User: How can a small binder cover greasy side chains without leaving the polar groups between them unpartnered? That is the problem posed by a site of strands and loops on a DUF2190 domain-containing protein from Roseobacteraceae.

The target sequence is: MGPLLSSISILPITVTLTGDVSAHRFVTVAGAQAGDGDAVLGVSHNDEVSGRAVAVDVIGVRDMIAGAAIAQGVEVQSDANGQPITRAAGTAAGRALTAAANPGDIVKILIK

The starting 64-residue minibinder is: SRRLLQTWKLDPDAPSFAEQVEKRIDEALEIVLQYYEENPEKAGVGFEIELSPKTGVMMLFVND

A model of the two together, with the target as the first chain:
Amino acid sequence: MGPLLSSISILPITVTLTGDVSAHRFVTVAGAQAGDGDAVLGVSHNDEVSGRAVAVDVIGVRDMIAGAAIAQGVEVQSDANGQPITRAAGTAAGRALTAAANPGDIVKILIK
Amino acid sequence: SRRLLQTWKLDPDAPSFAEQVEKRIDEALEIVLQYYEENPEKAGVGFEIELSPKTGVMMLFVND
């Protein structure tokens, strides 16, 4: 597993949370960690608890931990844990710029 | 120092809330672009957007 330190934060916004969020997870516009297939505002910078604020990248590239294998170039959606998986029926959350061979692998996700 | 440029009040209970947030982010970016056009010597100045989903308040700040 490579480091989760590489990112391109083009447009971060600060969001006051309504639910707990882990670092580098998809976040909804309601300020909660995204669930399976949810529409996504962006990707969190760090762990944070409900009621507190976290930076969320709404445009940029963020290293994330893949929830499943992901081919390079595919659209991704959120899984139940706010992690990227290949898009099926869910709302597009971004696009994989690199591949993840297995769940747990680092993948670069373009957020727009 | 951080200076407030714009505030928007959105309806957090509206079905269109996510779309409203996206629209206001676009408007904030237009304000940022206009700022740099009017002040080309201030290319190093940053901006911040804050969103409170519970209240629907969104704010744009400049650090000049």
């Amino acid at each position: 597993m490579g480091p989760l330190l590489s990112s391109i934060s083009i447009l971060p916004i600060t969001v006051t949370l309504t639910g707990d969020v882990s670092a580098h997870r998809f976040v909804t516009v309601a300020g909660a960690q995204a669930g399976d297939g949810d529409a996504v505002l962006g990707v969190s910078h760090n762990d944070e608890v409900s009621g507190r604020a976290v930076a969320v990248d709404v445009i940029g590239v963020r290293d994330m931990i893949a929830g499943a294998a992901i081919a390079q170039g595919v659209e991704v959606q959120s899984d139940a844990n706010g992690q990227p998986i290949t898009r099926a029926a869910g709302t597009a959350a971004g696009r994989a710029l690199t591949a993840a061979a297995n769940p747990g692998d680092i993948v670069k996700i373009l957020i727009k | 120092s951080r200076r407030l440029l714009q505030t928007w009040k959105l309806d957090p209970d509206a079905p269109s809330f996510a779309e409203q947030v996206e629209k206001r982010i676009d408007e904030a970016l237009e304000i940022v672009l206009q700022y740099y056009e009017e002040n080309p010597e201030k290319a190093g100045v940053g901006f911040e957007i804050e969103l409170s989903p519970k209240t629907g308040v969104m704010m744009l700040f400049v650090n000049d």

Expert: Shape and chemistry have to match together. All the structures and binding effects here are computed predictions, not measurements. Substitutions are always in the binder, and each step is compared with the parent sequence, the best design so far.

User: What does V21→L/L51→N do?

Expert: These sit in the first helix and second strand, with no contacts to assign because the starting design has no reliable pose. The variant is a poorer predicted binder and also lacks one. Asparagine may suit a strand less than leucine does.

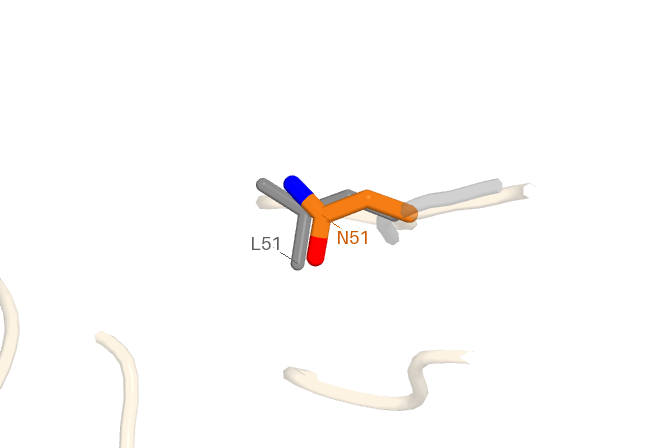
L51→N, with no target residue near enough to draw; close-ups show old side chains in gray, new ones in orange and target residues in blue. In every panel, a dashed line is a polar contact in that particular model; the text follows the consensus of the predictions, so the two can differ.

User: And L29→I/E41→D/E50→T?

Expert: They alter the first helix, a loop and the second strand of the same unplaced parent. Predicted binding is essentially unchanged, and the pose remains uncertain.

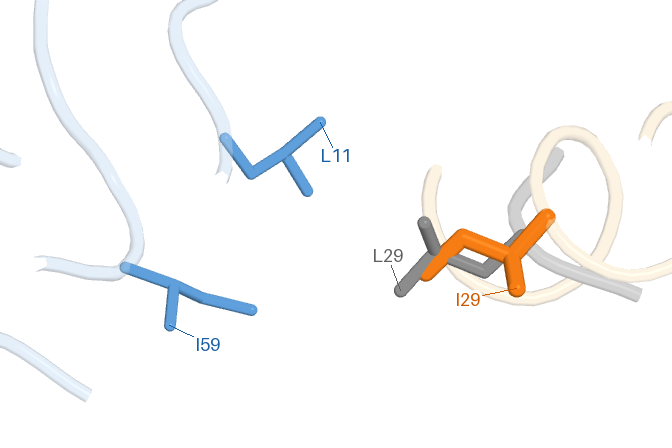
L29→I with target L11 and I59.

User: What about I25→T/E50→L/S52→A?

Expert: Helical I25 and strand residues E50 and S52 have no established partners. The predicted effect is neutral, although a pose emerges: T25 rests on target I13, L50 lies against target T14, and A52 grazes target T16.

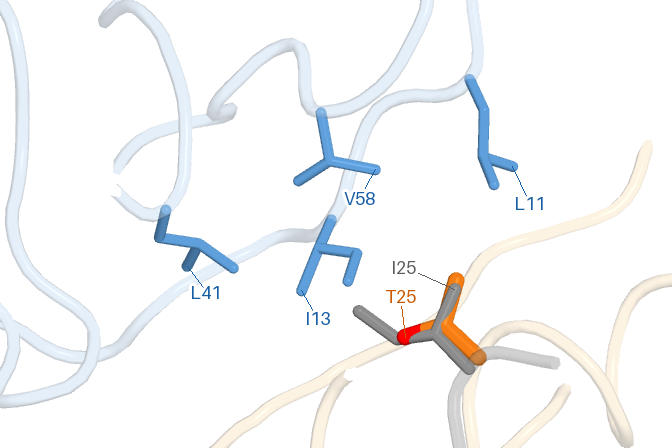
I25→T with target L11, I13, L41 and V58.

User: What does E50→T do alone?

Expert: It replaces a long, charged side chain with no defined contact. This is predicted to boost binding, and the variant becomes the parent sequence. T50 packs against target T14, perhaps helped by threonine's preference for strands. Its companions in the earlier combination may have masked the benefit.

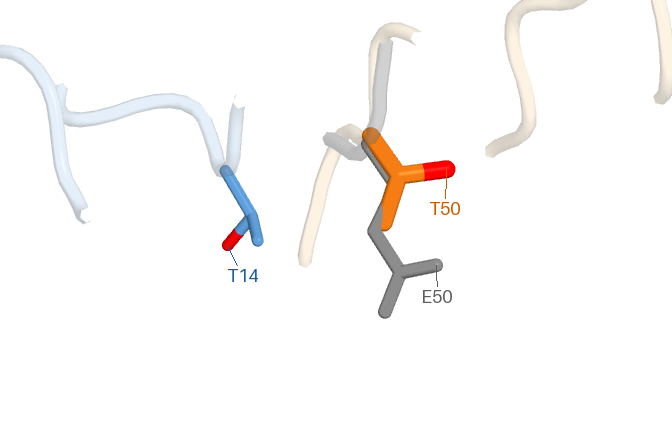
E50→T with target T14.

User: How does V32→E/Y36→L/S52→D fare?

Expert: Helical V32 and Y36 have no persistent target contact, while S52 just brushes target T16. The predicted effect is strongly positive, and all three substitutions carry forward. D52 now packs against target T16, while E32 and L36 still lack steady partners. Closer strand contact or a change in the binder's own fold could be responsible; no single substitution can take the credit.

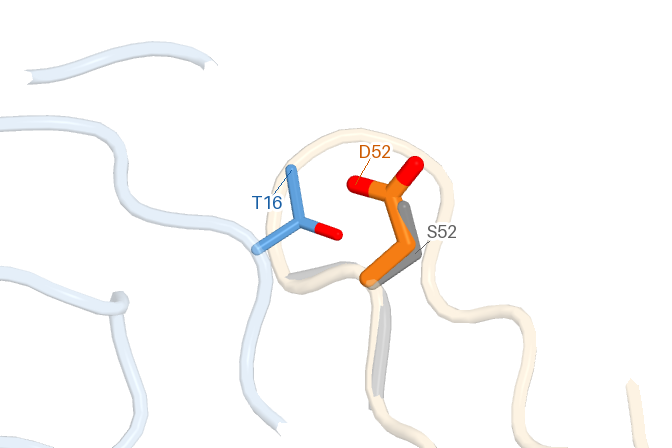
S52→D with target T16.

User: What happens with T50→Y?

Expert: T50 lies against target T14. Tyrosine is predicted to diminish binding. It keeps that contact and hydrogen-bonds to target T16, but binder I25 loses target I13, and binder E48 loses its hydrogen bond to target T14. The bulky ring probably shifts the fit.

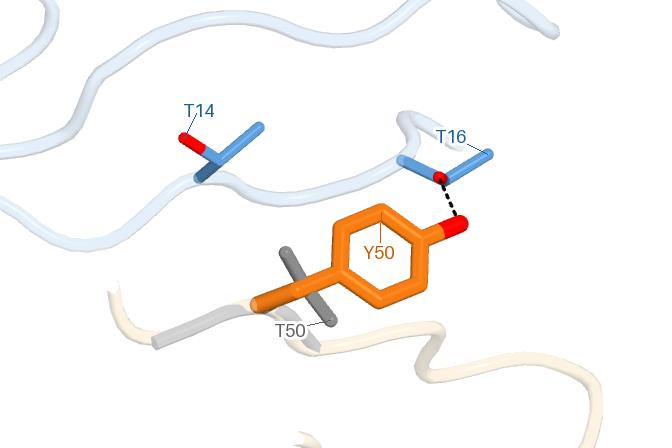
T50→Y with target T14 and T16.

User: And F17→R/A18→E/E48→V?

Expert: Helical F17 and A18 cover target V29, and strand residue E48 hydrogen-bonds to target T14. The result is a poorer predicted binder. R17 and E18 still meet target V29, E18 also reaches target A39, and binder L51 gains target V15. However, V48 only skims target T14, and binder T50 loses it. The missing hydrogen bond, or charges beside a greasy valine, may explain the cost.

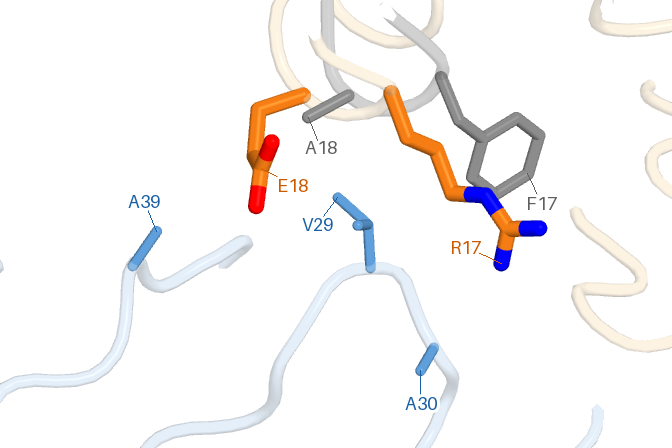
A18→E and F17→R with target V29, A30 and A39.

User: What about L51→I/P53→Q?

Expert: L51 pairs its backbone with target T14 and T16, and P53, in the following loop, nestles against target V15, T16 and A30. Together the substitutions are predicted to diminish binding sharply, leaving no dependable pose. Branching at 51 or losing the rigid ring at 53 could disturb the strand pairing.

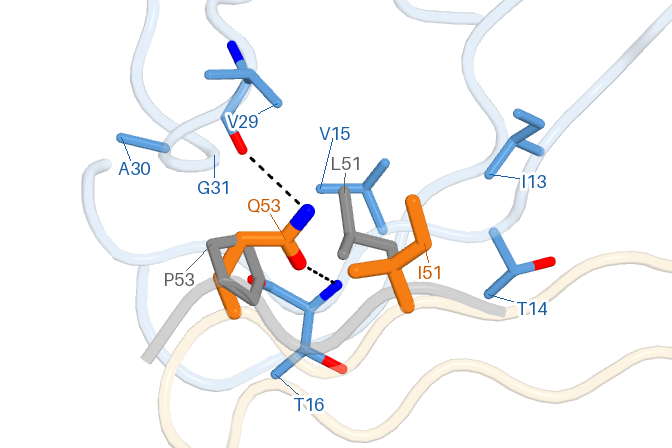
P53→Q and L51→I with target I13 to T16 and V29 to G31.

User: What does L29→T do?

Expert: Binder L29 reaches from the helix to target L11. Predicted binding holds level. Threonine keeps the contact, suggesting that a large nonpolar side chain is optional here.

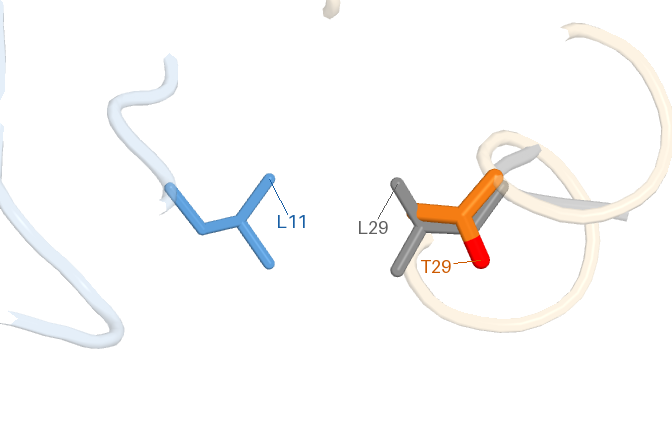
L29→T with target L11.

User: And V21→S/L29→I/E48→W?

Expert: V21 touches target V29, L29 touches target L11, and E48 hydrogen-bonds to target T14. The variant is a much poorer predicted binder, with no credible placement. Serine removes nonpolar surface and tryptophan replaces a carboxylate with a large ring, so there are several possible causes.

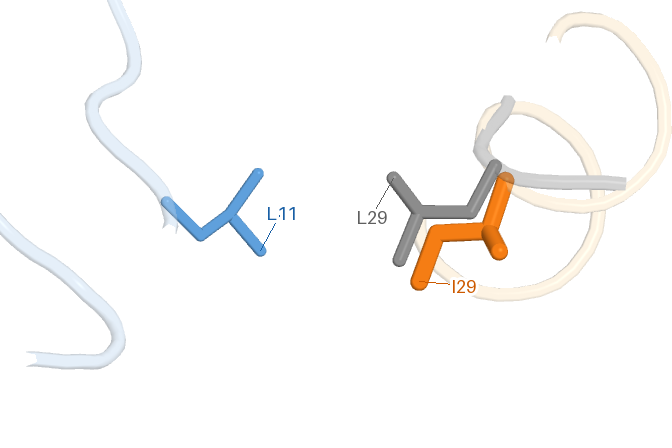
L29→I with target L11, the variant superimposed on the parent's pose.

User: How about L29→M/I49→V/L51→Y?

Expert: L29 contacts target L11, and I49 packs on target I13. The backbone of I49 pairs with target T14, and that of L51 with target T14 and T16. The predicted effect is negative.

Those contacts survive, and Y51 adds packing on target V15, V29 and L41 and a hydrogen bond to the target V29 backbone. M29 reaches target I59, and binder I25 reaches target V58. Yet binder T50 loses target T14 and binder P53 loses target T16, so the added bulk may unseat the strand.

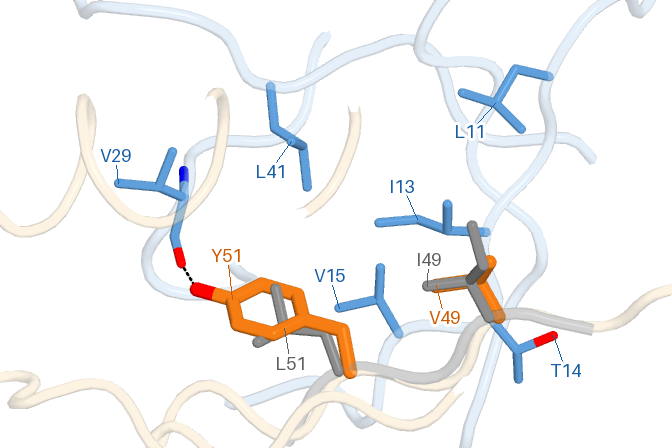
L51→Y and I49→V with target L11, I13, T14, V15, V29 and L41.

User: What comes of F17→L/T50→I/P53→I?

Expert: F17 covers target V29, T50 meets target T14, and P53 sits against target V15, T16 and A30. Predicted binding falls steeply, and the pose becomes unreliable. All the replacements are nonpolar, so greasiness alone seems insufficient. Losing proline is again a suspect, though not isolated here.

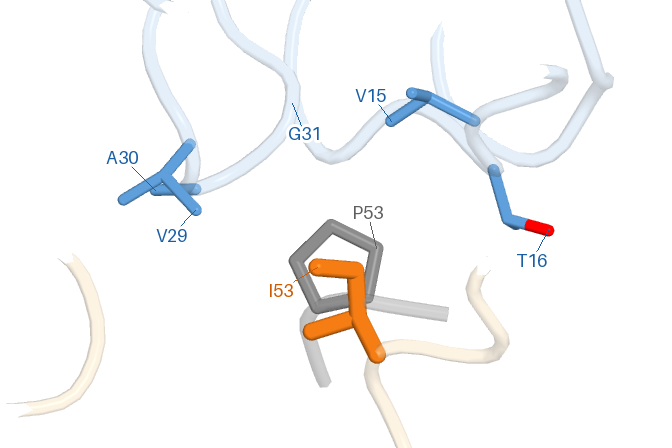
P53→I with target V15, T16, V29, A30 and G31.

User: What about F17→Y/L29→T?

Expert: F17 rests on target V29, and binder L29 on target L11. The pair makes little predicted difference. Both contacts persist, and the tyrosine adds a hydrogen bond to the target V29 backbone, which may merely repay the cost of taking its hydroxyl out of water.

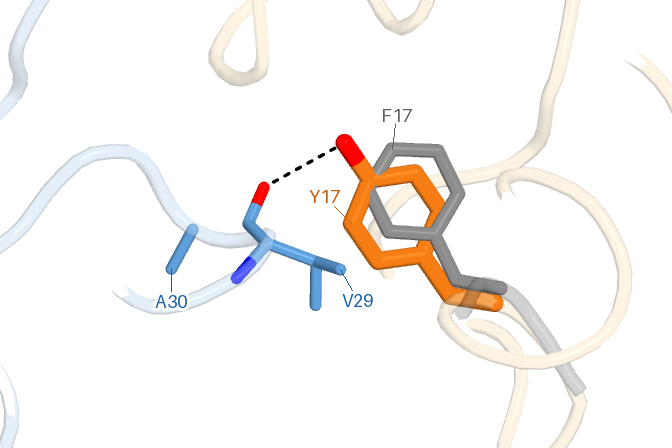
F17→Y with target V29 and A30.

User: And F17→Y/L33→K?

Expert: F17 lies on target V29, while helical L33 has no lasting target contact. This variant is a better predicted binder and becomes the parent sequence. Y17 again packs on target V29 and bonds to its backbone; K33 finds no steady partner. Since tyrosine brought no gain in the previous step, lysine may contribute, perhaps by favoring the helix or suiting solvent, but neither is tested alone.

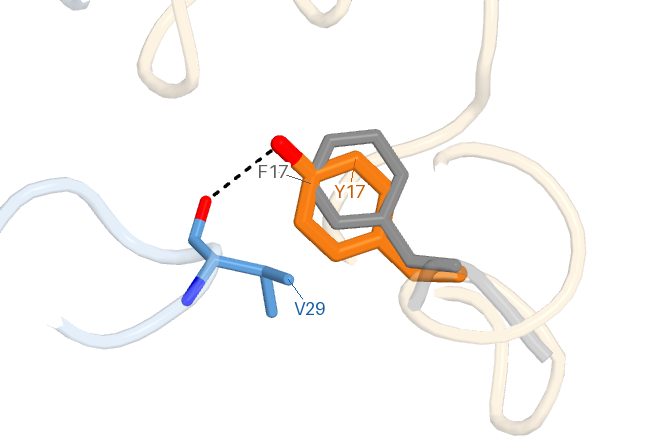
F17→Y with target V29.

User: What does A18→S/I49→V do?

Expert: A18 touches target V29, while I49 packs on target I13 and pairs with the target T14 backbone. The substitutions are predicted to diminish binding. These contacts all remain, and binder K54 gains target T18, so the contacts do not explain the loss. Valine may fill the space less well, or serine may weaken the helix.

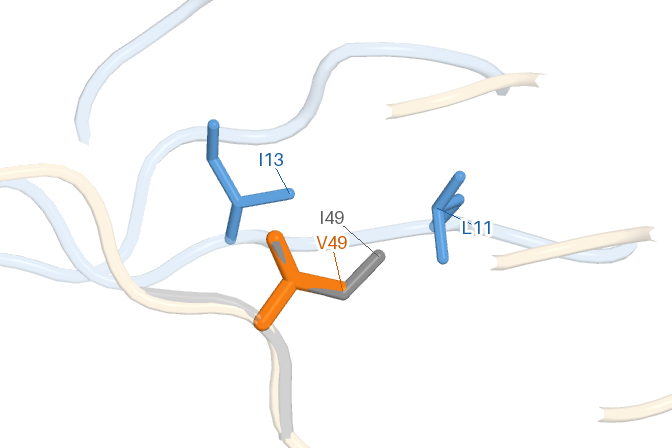
I49→V with target L11 and I13.

User: What happens with P53→D?

Expert: The proline fits against target V15, T16 and A30. The predicted effect is strongly negative, and no trustworthy pose remains. This step isolates the position. Since the glutamine and isoleucine variants also lose their poses, proline's compact shape and backbone restraint probably matter beyond any penalty for charge.

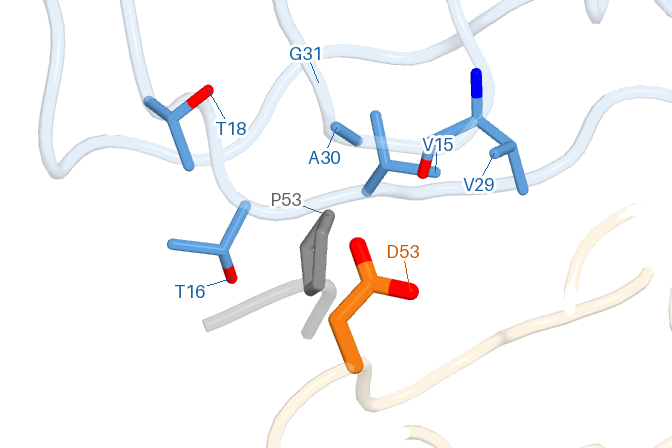
P53→D with target V15, T16, T18, V29, A30 and G31.

User: And Y17→E/E48→D/T50→L?

Expert: Y17 covers target V29 and bonds to its backbone, while E48 and T50 both engage target T14. This is a far poorer predicted binder, without a settled pose. Losing the ring, shortening the acid and replacing the strand-friendly threonine could each contribute.

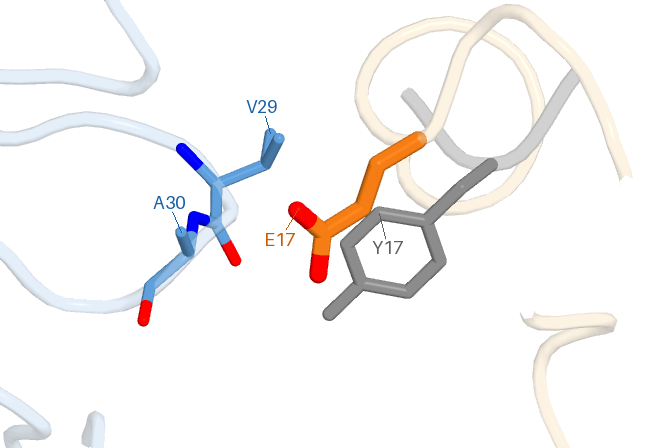
Y17→E with target V29 and A30, the variant superimposed on the parent's pose.

User: What about V21→A?

Expert: V21 packs against target V29. Predicted binding stays about the same, although alanine hardly reaches that residue. Binder Y17 and A18 may provide enough cover.

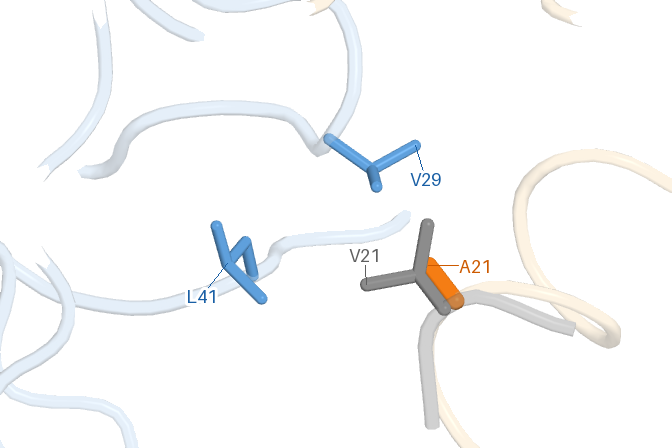
V21→A with target V29 and L41.

User: How does A14→G/Y17→F/T55→E fare?

Expert: Binder loop residues A14 and T55 have no steady partners, while Y17 packs on target V29 and bonds to its backbone. The predicted effect is neutral. F17 keeps the packing without the hydrogen bond, binder L51 gains target V15, and neither new loop residue makes a lasting contact. The hydroxyl appears dispensable in this combination.

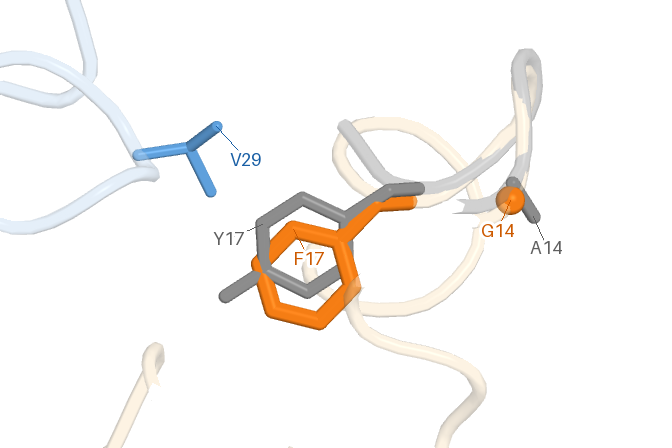
Y17→F and A14→G with target V29.

User: Which design is best overall?

Expert: The one carrying F17→Y/V32→E/L33→K/Y36→L/E50→T/S52→D. It is a far better predicted binder than the start, with a confidently modelled interface.

Its sequence is: SRRLLQTWKLDPDAPSYAEQVEKRIDEALEIEKQYLEENPEKAGVGFEITLDPKTGVMMLFVND

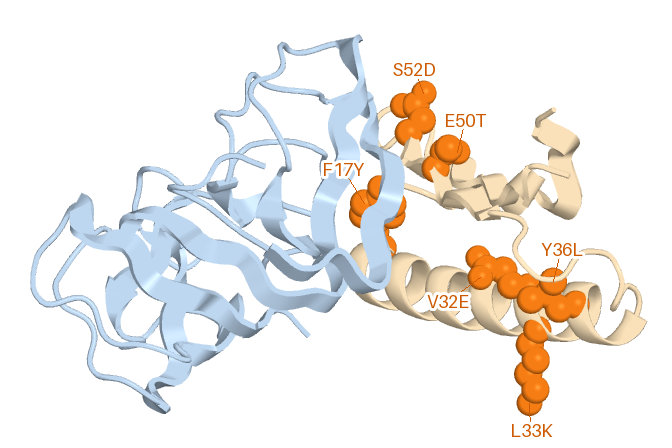
The final complex, with the target in pale blue, the binder in pale orange and side chains that differ from the start as orange spheres.

User: So what does this target want from a binder?

Expert: The predictions favor a strand that pairs with the target's own, through the backbones of binder I49 and L51 at target T14 and T16. They favor isoleucine at 49 against target I13, compact threonine at 50 against target T14, and proline at 53 against target V15, T16 and A30. Glutamate at 48, bonding to target T14, and aspartate at 52, beside target T16, also look useful, though neither is tested alone.

On the helix, they favor an aromatic ring at 17 and alanine at 18 over target V29, with I25 against target I13. Position 21 tolerates alanine, and 29 tolerates threonine. E32, K33 and L36 accompany gains without steady target contact.

They argue most clearly against replacing P53 or putting a large ring at 50. From combined substitutions, they also caution against rings at 48 or 51 and charges at 17 or 18. Extra contacts are no guarantee of better predicted binding, especially when they displace those along the strand.